Substitutions in a minibinder designed against a glyoxalase

The target is a glyoxalase from Alphaproteobacteria, or possibly one domain of it, with the sequence: MKFTRAGFILNPENYQECVYFYGNILGLEFMFKIDRKGEKLTTFDLGGVYLMIETGGIAQHGGKSMATCPTKLRFNVSDIQATCANLRRKGIQAKVIDHSWGTTAEFFDPDGNRCAL

The starting design is a minibinder of 65 residues: SNLKFLEKVEARVKGKDYTIWVYLMAPGKYLAIIRDDATGKLTVKEFKATDVVDVLFKVIDFLFN

The predicted pose of the binder on its target:
Amino acid sequence: MKFTRAGFILNPENYQECVYFYGNILGLEFMFKIDRKGEKLTTFDLGGVYLMIETGGIAQHGGKSMATCPTKLRFNVSDIQATCANLRRKGIQAKVIDHSWGTTAEFFDPDGNRCAL
Amino acid sequence: SNLKFLEKVEARVKGKDYTIWVYLMAPGKYLAIIRDDATGKLTVKEFKATDVVDVLFKVIDFLFN
Repeated sequence: MKFTRAGFILNPENYQECVYFYGNILGLEFMFKIDRKGEKLTTFDLGGVYLMIETGGIAQHGGKSMATCPTKLRFNVSDIQATCANLRRKGIQAKVIDHSWGTTAEFFDPDGNRCAL
Repeated sequence: SNLKFLEKVEARVKGKDYTIWVYLMAPGKYLAIIRDDATGKLTVKEFKATDVVDVLFKVIDFLFN
């Protein structure tokens, strides 16, 4: 299979909150948006792949599980401690996990979809 | 003319804002009218594409070059 671009479509219930989260809180690069009656999408660049936020999903308060959200958006950052501190200042509960081989972090988007560092 | 208006779209490429009007010309063939919002300059270009979203990614690639 040959293709020019690959990406993810994320369908939130909380569309506006998710657009703000990925765009303003996480700082992803805005590409384009379509605003139709009853259907909206906003697309961000993930460094050659895209993340498209498109209406029509179901949120889960308290976060989704691996069973209900088997995917995880991971953002490799140079300073996990500083990134988590900044996310916490913005009201995001980021859980730092220390391993013998390194450090990771976990948090949720406004719909309860799984994110990591 | 046989153009069908599909979408008016807001986009950003290399920090510049654009407005894009997408029209269907024929199955698999689209016309985009692209405005640089800061200057008002219009570019008109045809694209082979599968849908509006595919057109938008091709417009972004065209503007990036």

The structures and binding effects described here all come from computation, and none has been measured.

The first mutant, D36Y+L56A, ranks far lower than the starting design, which serves as the template until a mutant outranks it. In the template, L56 lies on the binder's helix and rests against F32 and I34 of the target, while binder D36, on the third strand, makes no lasting contact with the target. The mutant cannot be placed on the target with confidence, so its contacts are unknown. Alanine offers less nonpolar surface than leucine, and tyrosine could disturb the binder's own fold, but the effects of the two substitutions cannot be separated here.

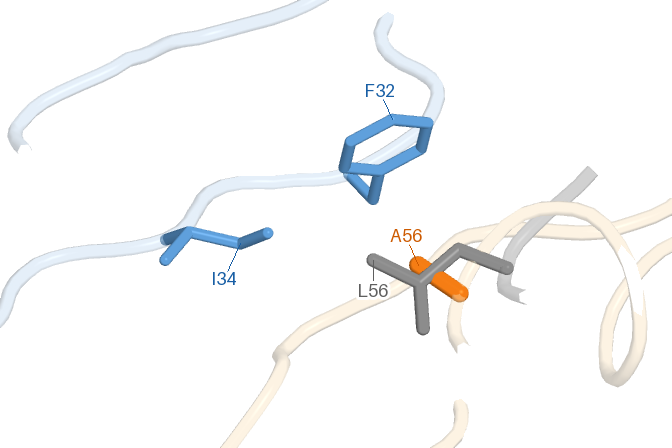
Binder substitution L56A beside target F32 and I34, with the old side chain in gray, the new one in orange and the target's residues in blue. Each close-up shows one of several predicted models, with close polar atoms joined by dashes; the text goes by what most predictions agree on, which may be fewer bonds.

F57W, also on the helix, is predicted to bind worse. Binder F57 sits among target R5, M31, F32, T43 and Y50, and tryptophan reaches the same residues. Its neighbours on the helix fare less well, as V53 loses contact with target M52 and I60 with target M31. The larger ring probably fits only by holding the surrounding helix away from the surface.

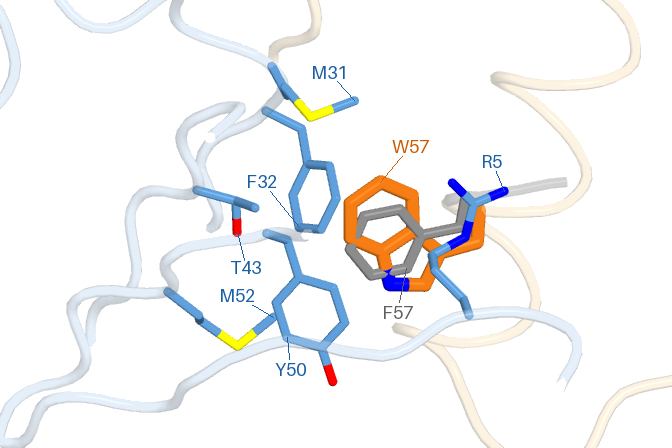
F57W among target R5, M31, F32, T43, Y50 and M52.

With A11I+V52A, predicted affinity decreases sharply. Position 11, on the binder's first strand, touches target F32 as either alanine or isoleucine, and helix position 52 goes from grazing target I34 to grazing target R36. The larger changes lie elsewhere. Although F57 gains target M52, V53 loses it, E7 leaves target I34, and the backbone hydrogen bond between binder E10 and target K33 disappears. A branched side chain at position 11 may push the paired strands apart, although V52A could also be responsible.

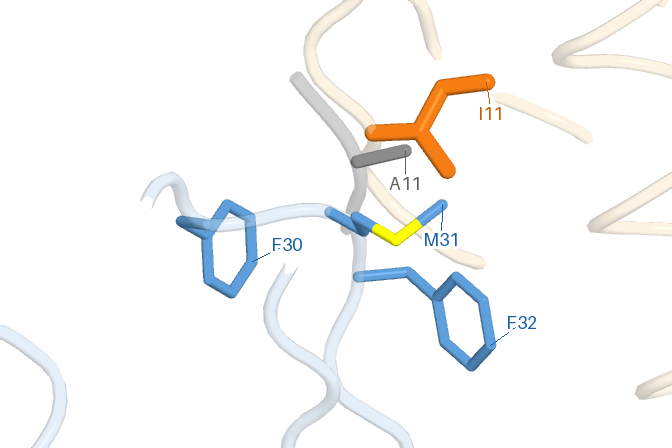
A11I next to target F30, M31 and F32.

The mutant E7F+R12H alters the first strand in two places and is expected to hurt. Phenylalanine at position 7 still lies against target I34 and R36, but it cannot form the salt bridge that glutamate makes with R36. Histidine at position 12 retains both the contact with target F30 and the backbone hydrogen bond to target M31. Elsewhere, binder V9 loses target I34 and I60 loses target M31, while F57 gains target M52. The missing charge pair is a plausible cause, though neither substitution is tested alone.

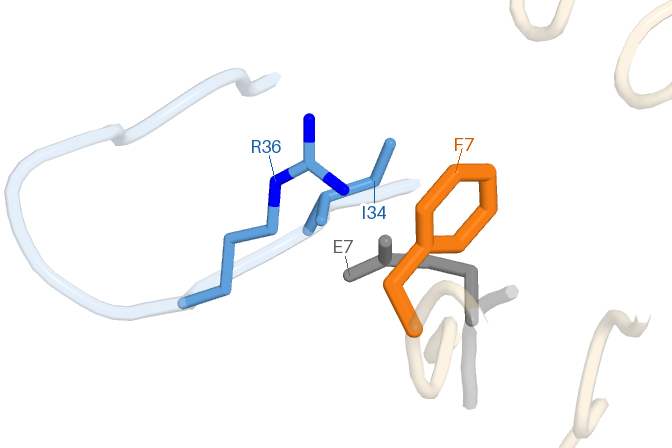
E7F beside target I34 and R36.

R12V+F57D is predicted to bind far worse, and no reliable model of its complex emerges. In the template, R12 lies against target F30 and bonds through its backbone to target M31, while F57 fills the largely nonpolar site around target M31, F32 and Y50. Aspartate is short, charged and costly to remove from water, which makes F57D the likelier source of the damage, without excluding R12V.

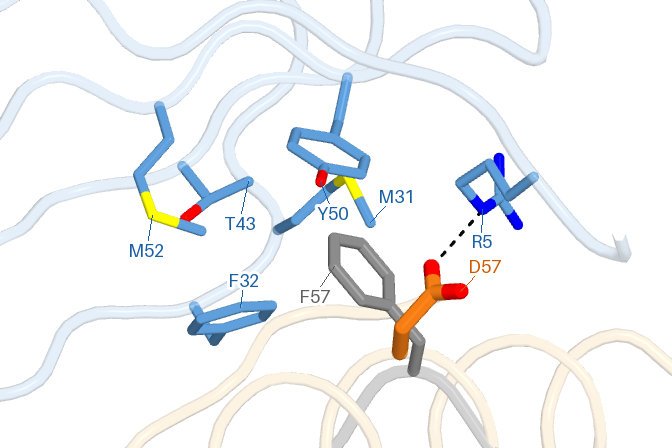
F57D with target R5, M31, F32, T43, Y50 and M52.

The helix mutant V53L+F57E ranks far below the template. Leucine at position 53 keeps target M52 and adds target F32, which binder V9 now also reaches. Glutamate at position 57, however, touches only target R5, giving up the ring's contacts with M31, F32, T43 and Y50. Extra nonpolar contact nearby does not appear to compensate for vacating the aromatic site.

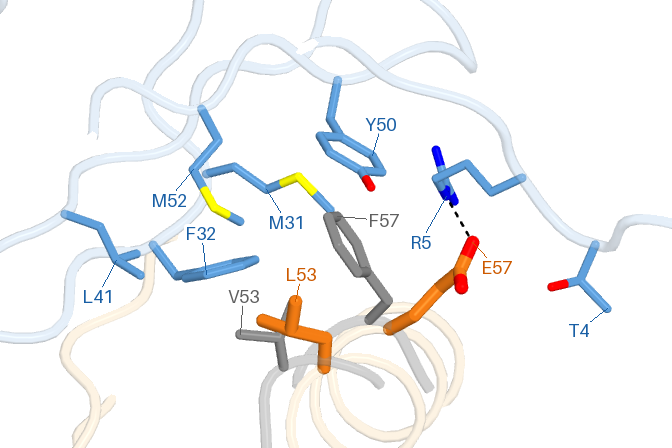
V53L+F57E near target R5, M31, F32, L41, Y50 and M52.

E7D+F57D is predicted to be very harmful. Aspartate at position 7 preserves the contacts with target I34 and R36, including the salt bridge. Aspartate at position 57 forms a new salt bridge with target R5 but loses the rest of the site that phenylalanine occupies. A surface charge pair, which must compete with water, seems a poor exchange for a well-packed ring.

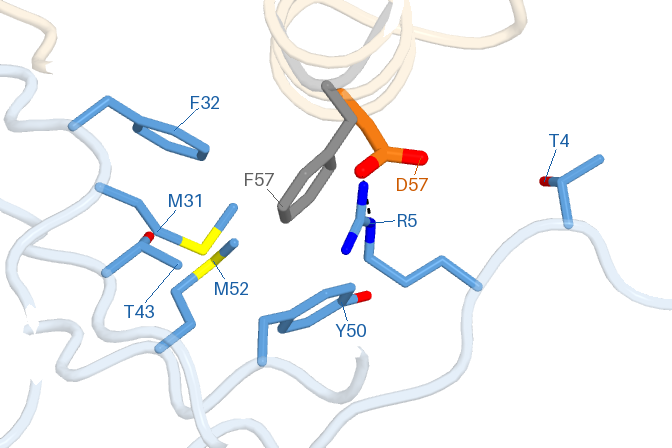
F57D shown against target R5, M31, F32, T43 and Y50.

For E10Q+F57D, predicted affinity decreases greatly, and the binder's position on the target is left uncertain. In the template, E10 bonds to target K33 through its backbone, which glutamine could in principle do equally well. Every mutant with an acidic residue at position 57 has ranked far lower whatever the accompanying substitution, which points to the loss of F57 as the common cause.

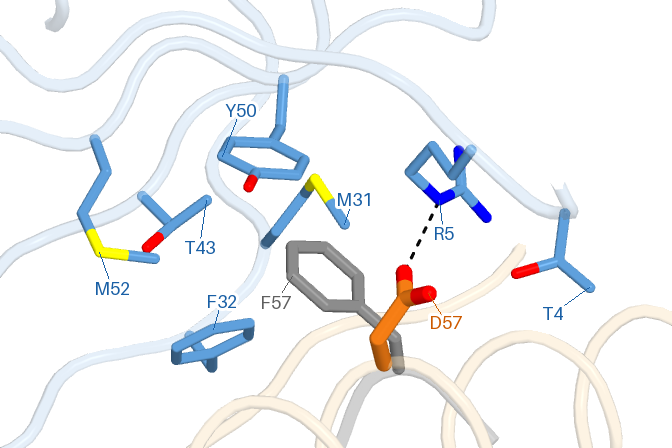
F57D and the surrounding target residues, including R5, M31, F32 and Y50.

E7D on its own ranks higher and becomes the new template. Like glutamate, the aspartate lies against target I34 and R36 and forms a salt bridge with R36, so the contacts do not explain the gain. One possibility is that the shorter side chain makes the same charge pair with less loss of flexibility. The result also identifies F57D as the damaging substitution in the earlier E7D+F57D mutant.

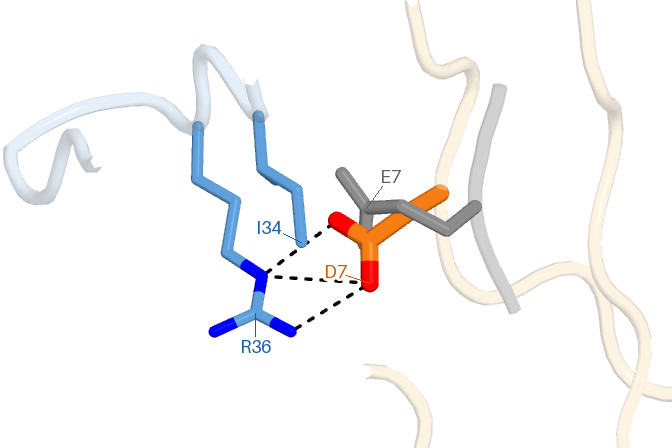
E7D beside target I34 and R36.

On this template, E10L+A11K is expected to hurt severely, and the mutant has no dependable bound arrangement. Before the change, binder E10 makes a salt bridge with target K33 as well as the backbone hydrogen bond, and A11 sits against target F32. Leucine cannot pair with the charge of K33, and lysine puts a long, charged side chain where a methyl group met an aromatic ring. Either could unsettle the first strand's pairing with the target.

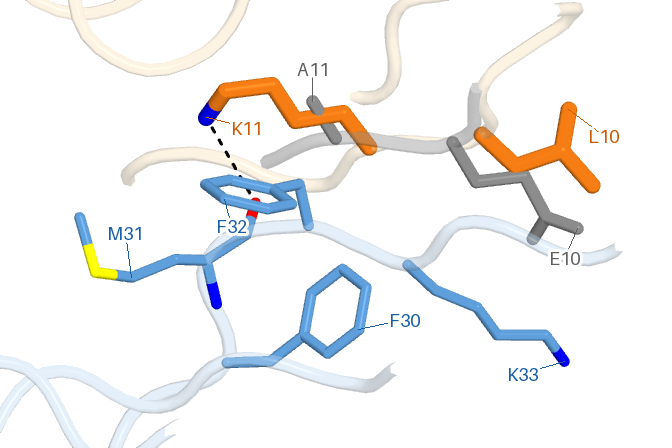
E10L+A11K along target F30, M31, F32 and K33.

K41E, on the binder's fourth strand, is predicted to be harmless, ranking about level with the template. Neither lysine nor glutamate at this position makes a persistent contact with the target, which probably explains why a full reversal of charge matters so little. The substitution is not carried forward.

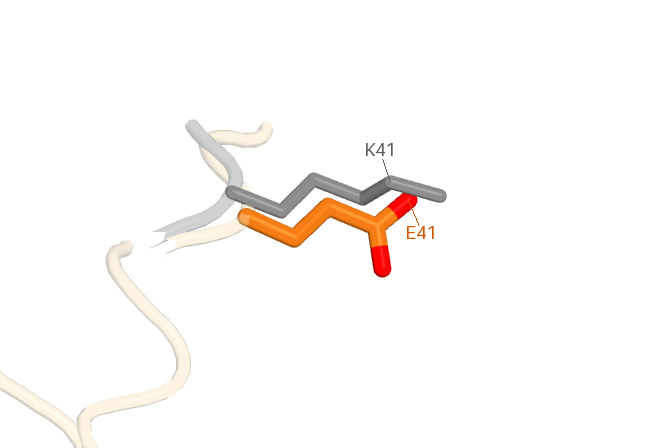
K41E on the binder, with no target residue close enough to be drawn.

F57W, now made in the template carrying D7, ranks lower. Tryptophan again meets target R5, M31, F32, T43 and Y50, and again binder V53 parts from target M52 and I60 from target M31. The same losses in both backgrounds support the inference that this site suits the size of phenylalanine, and that a larger ring comes at the expense of its neighbours.

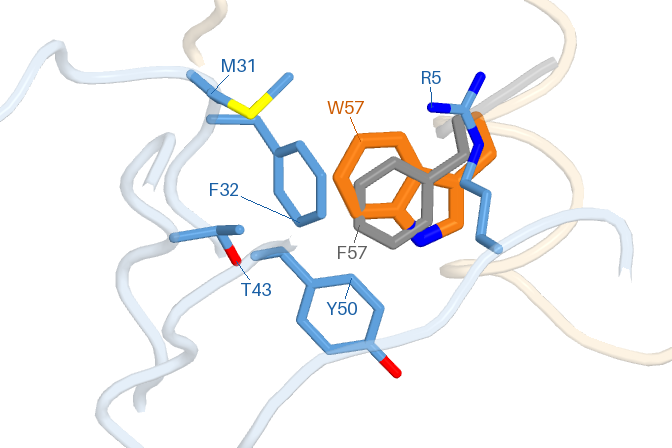
F57W among target R5, M31, F32, T43 and Y50.

V53M leaves predicted affinity about unchanged. Valine at this helix position touches only target M52, whereas the longer methionine also reaches target F32, I34 and L41. Meanwhile binder E10 trades its salt bridge with target K33 for a packing contact. There appears to be room for a larger nonpolar side chain, but the wider contact brings no net advantage, and the template keeps V53.

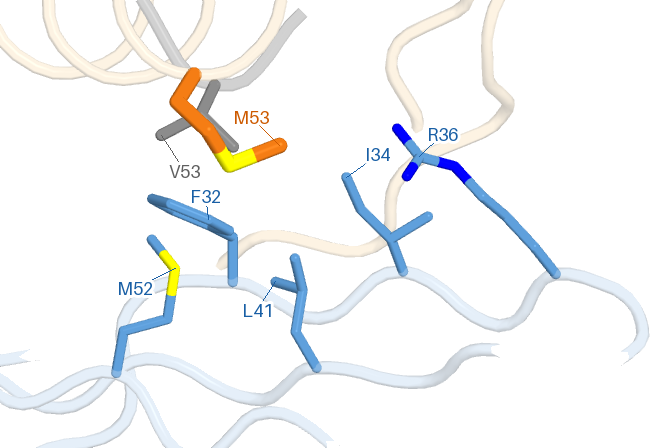
V53M with target F32, I34, R36, L41 and M52.

At the adjacent position, V52L is predicted to bind much worse. Valine only brushes target I34 and R36, while leucine settles against I34. Binder D7 and V9 both lose their contact with that residue, and D7 also loses its salt bridge with target R36. A new hydrogen bond from the backbone of binder L6 to R36 and a contact between F57 and target M52 do not make up the difference. Leucine probably competes with the binder's own first strand for the space around I34.

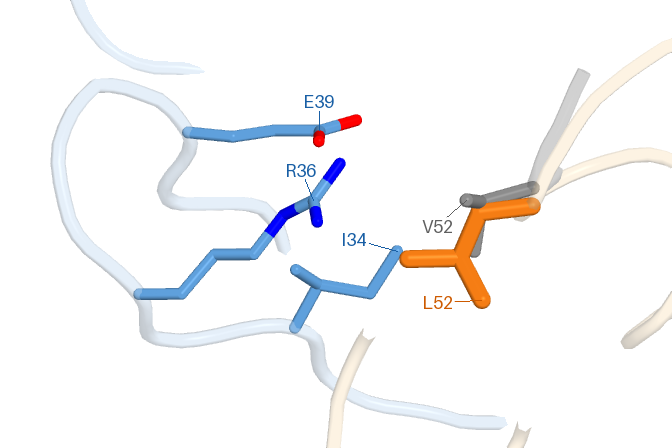
V52L near target I34, R36 and E39.

With L56M, predicted affinity increases, and this mutant, which retains D7, becomes the template. Leucine contacts target F32 and I34, whereas methionine contacts only F32. Binder V9 now reaches F32 as well, and E10 rests against target K33 in place of forming a salt bridge with it. The unbranched, flexible methionine may leave the first strand more room to settle around F32.

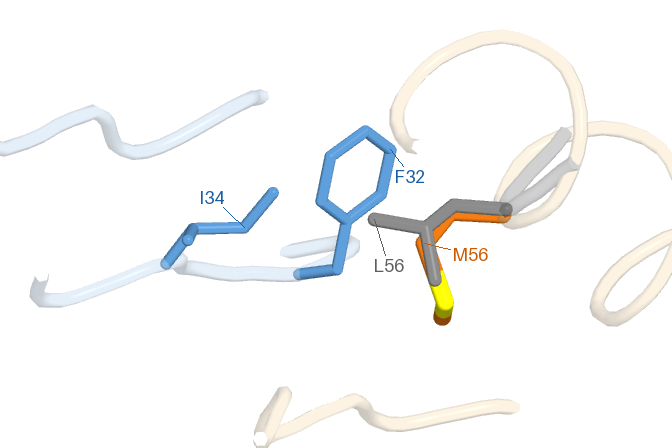
L56M beside target F32 and I34.

M56A+F64G is predicted to be helpful, and both substitutions are kept. Alanine at position 56 still touches target F32, and position 64, near the end of the helix, has no sustained contact with the target before or after. The contacts therefore do not account for the gain, and neither substitution can be credited alone. Alanine is evidently acceptable at position 56 in this background, which casts suspicion on D36Y in the first mutant, although that mutant also differs at positions 7 and 64.

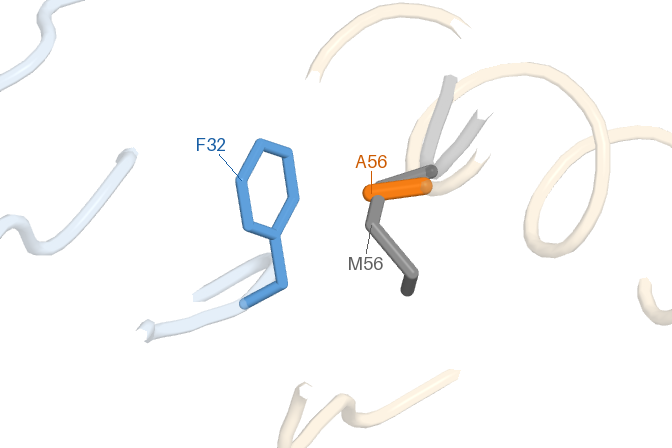
M56A next to target F32.

The best design of the series carries E7D+L56A+F64G relative to the starting design, ranks far higher than it, and has a confidently predicted interface. Its sequence is: SNLKFLDKVEARVKGKDYTIWVYLMAPGKYLAIIRDDATGKLTVKEFKATDVVDVAFKVIDFLGN

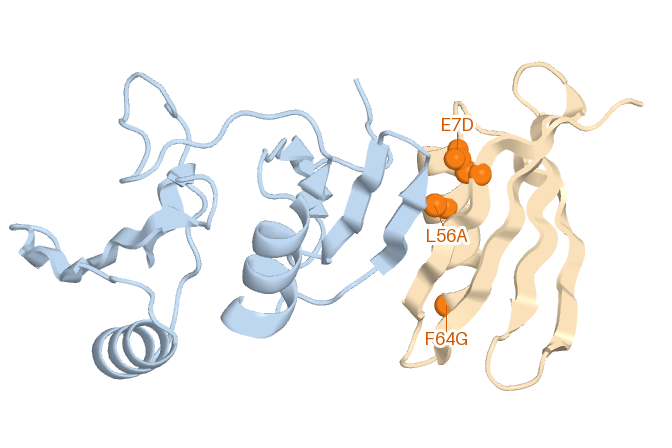
The whole final complex, with the target in pale blue, the binder in pale orange and the side chains that differ from the starting design as orange spheres.

Taken together, the predictions favor a binder that pairs its first strand with the target strand running from M31 to R36 and covers the adjoining nonpolar surface with its helix. On the strand, binder E10 and R12 supply backbone hydrogen bonds to target K33 and M31, and the small nonpolar V9 and A11 lie against target F32, with V9 also meeting I34. Position 7 is best served by an acidic side chain facing target R36, with aspartate preferred to glutamate. Mutants that enlarge A11 or remove the charge at position 7 rank lower, although each also carries another substitution.

On the helix, the predictions favor phenylalanine at position 57, set among target R5, M31, F32, T43 and Y50. It is supported by the nonpolar V53 against target M52, by I60 against target M31 and F32, and by the acidic D61 paired with target R5. Tryptophan at position 57 is disfavored, and acidic residues much more so. Position 53 tolerates methionine, position 52 does far better with valine than with leucine, and position 56 does well with methionine or, alongside G64, with alanine. Additional contact does not in itself raise predicted affinity for this target, and bulk that displaces neighbouring binder residues from I34, M31 or M52 is best avoided.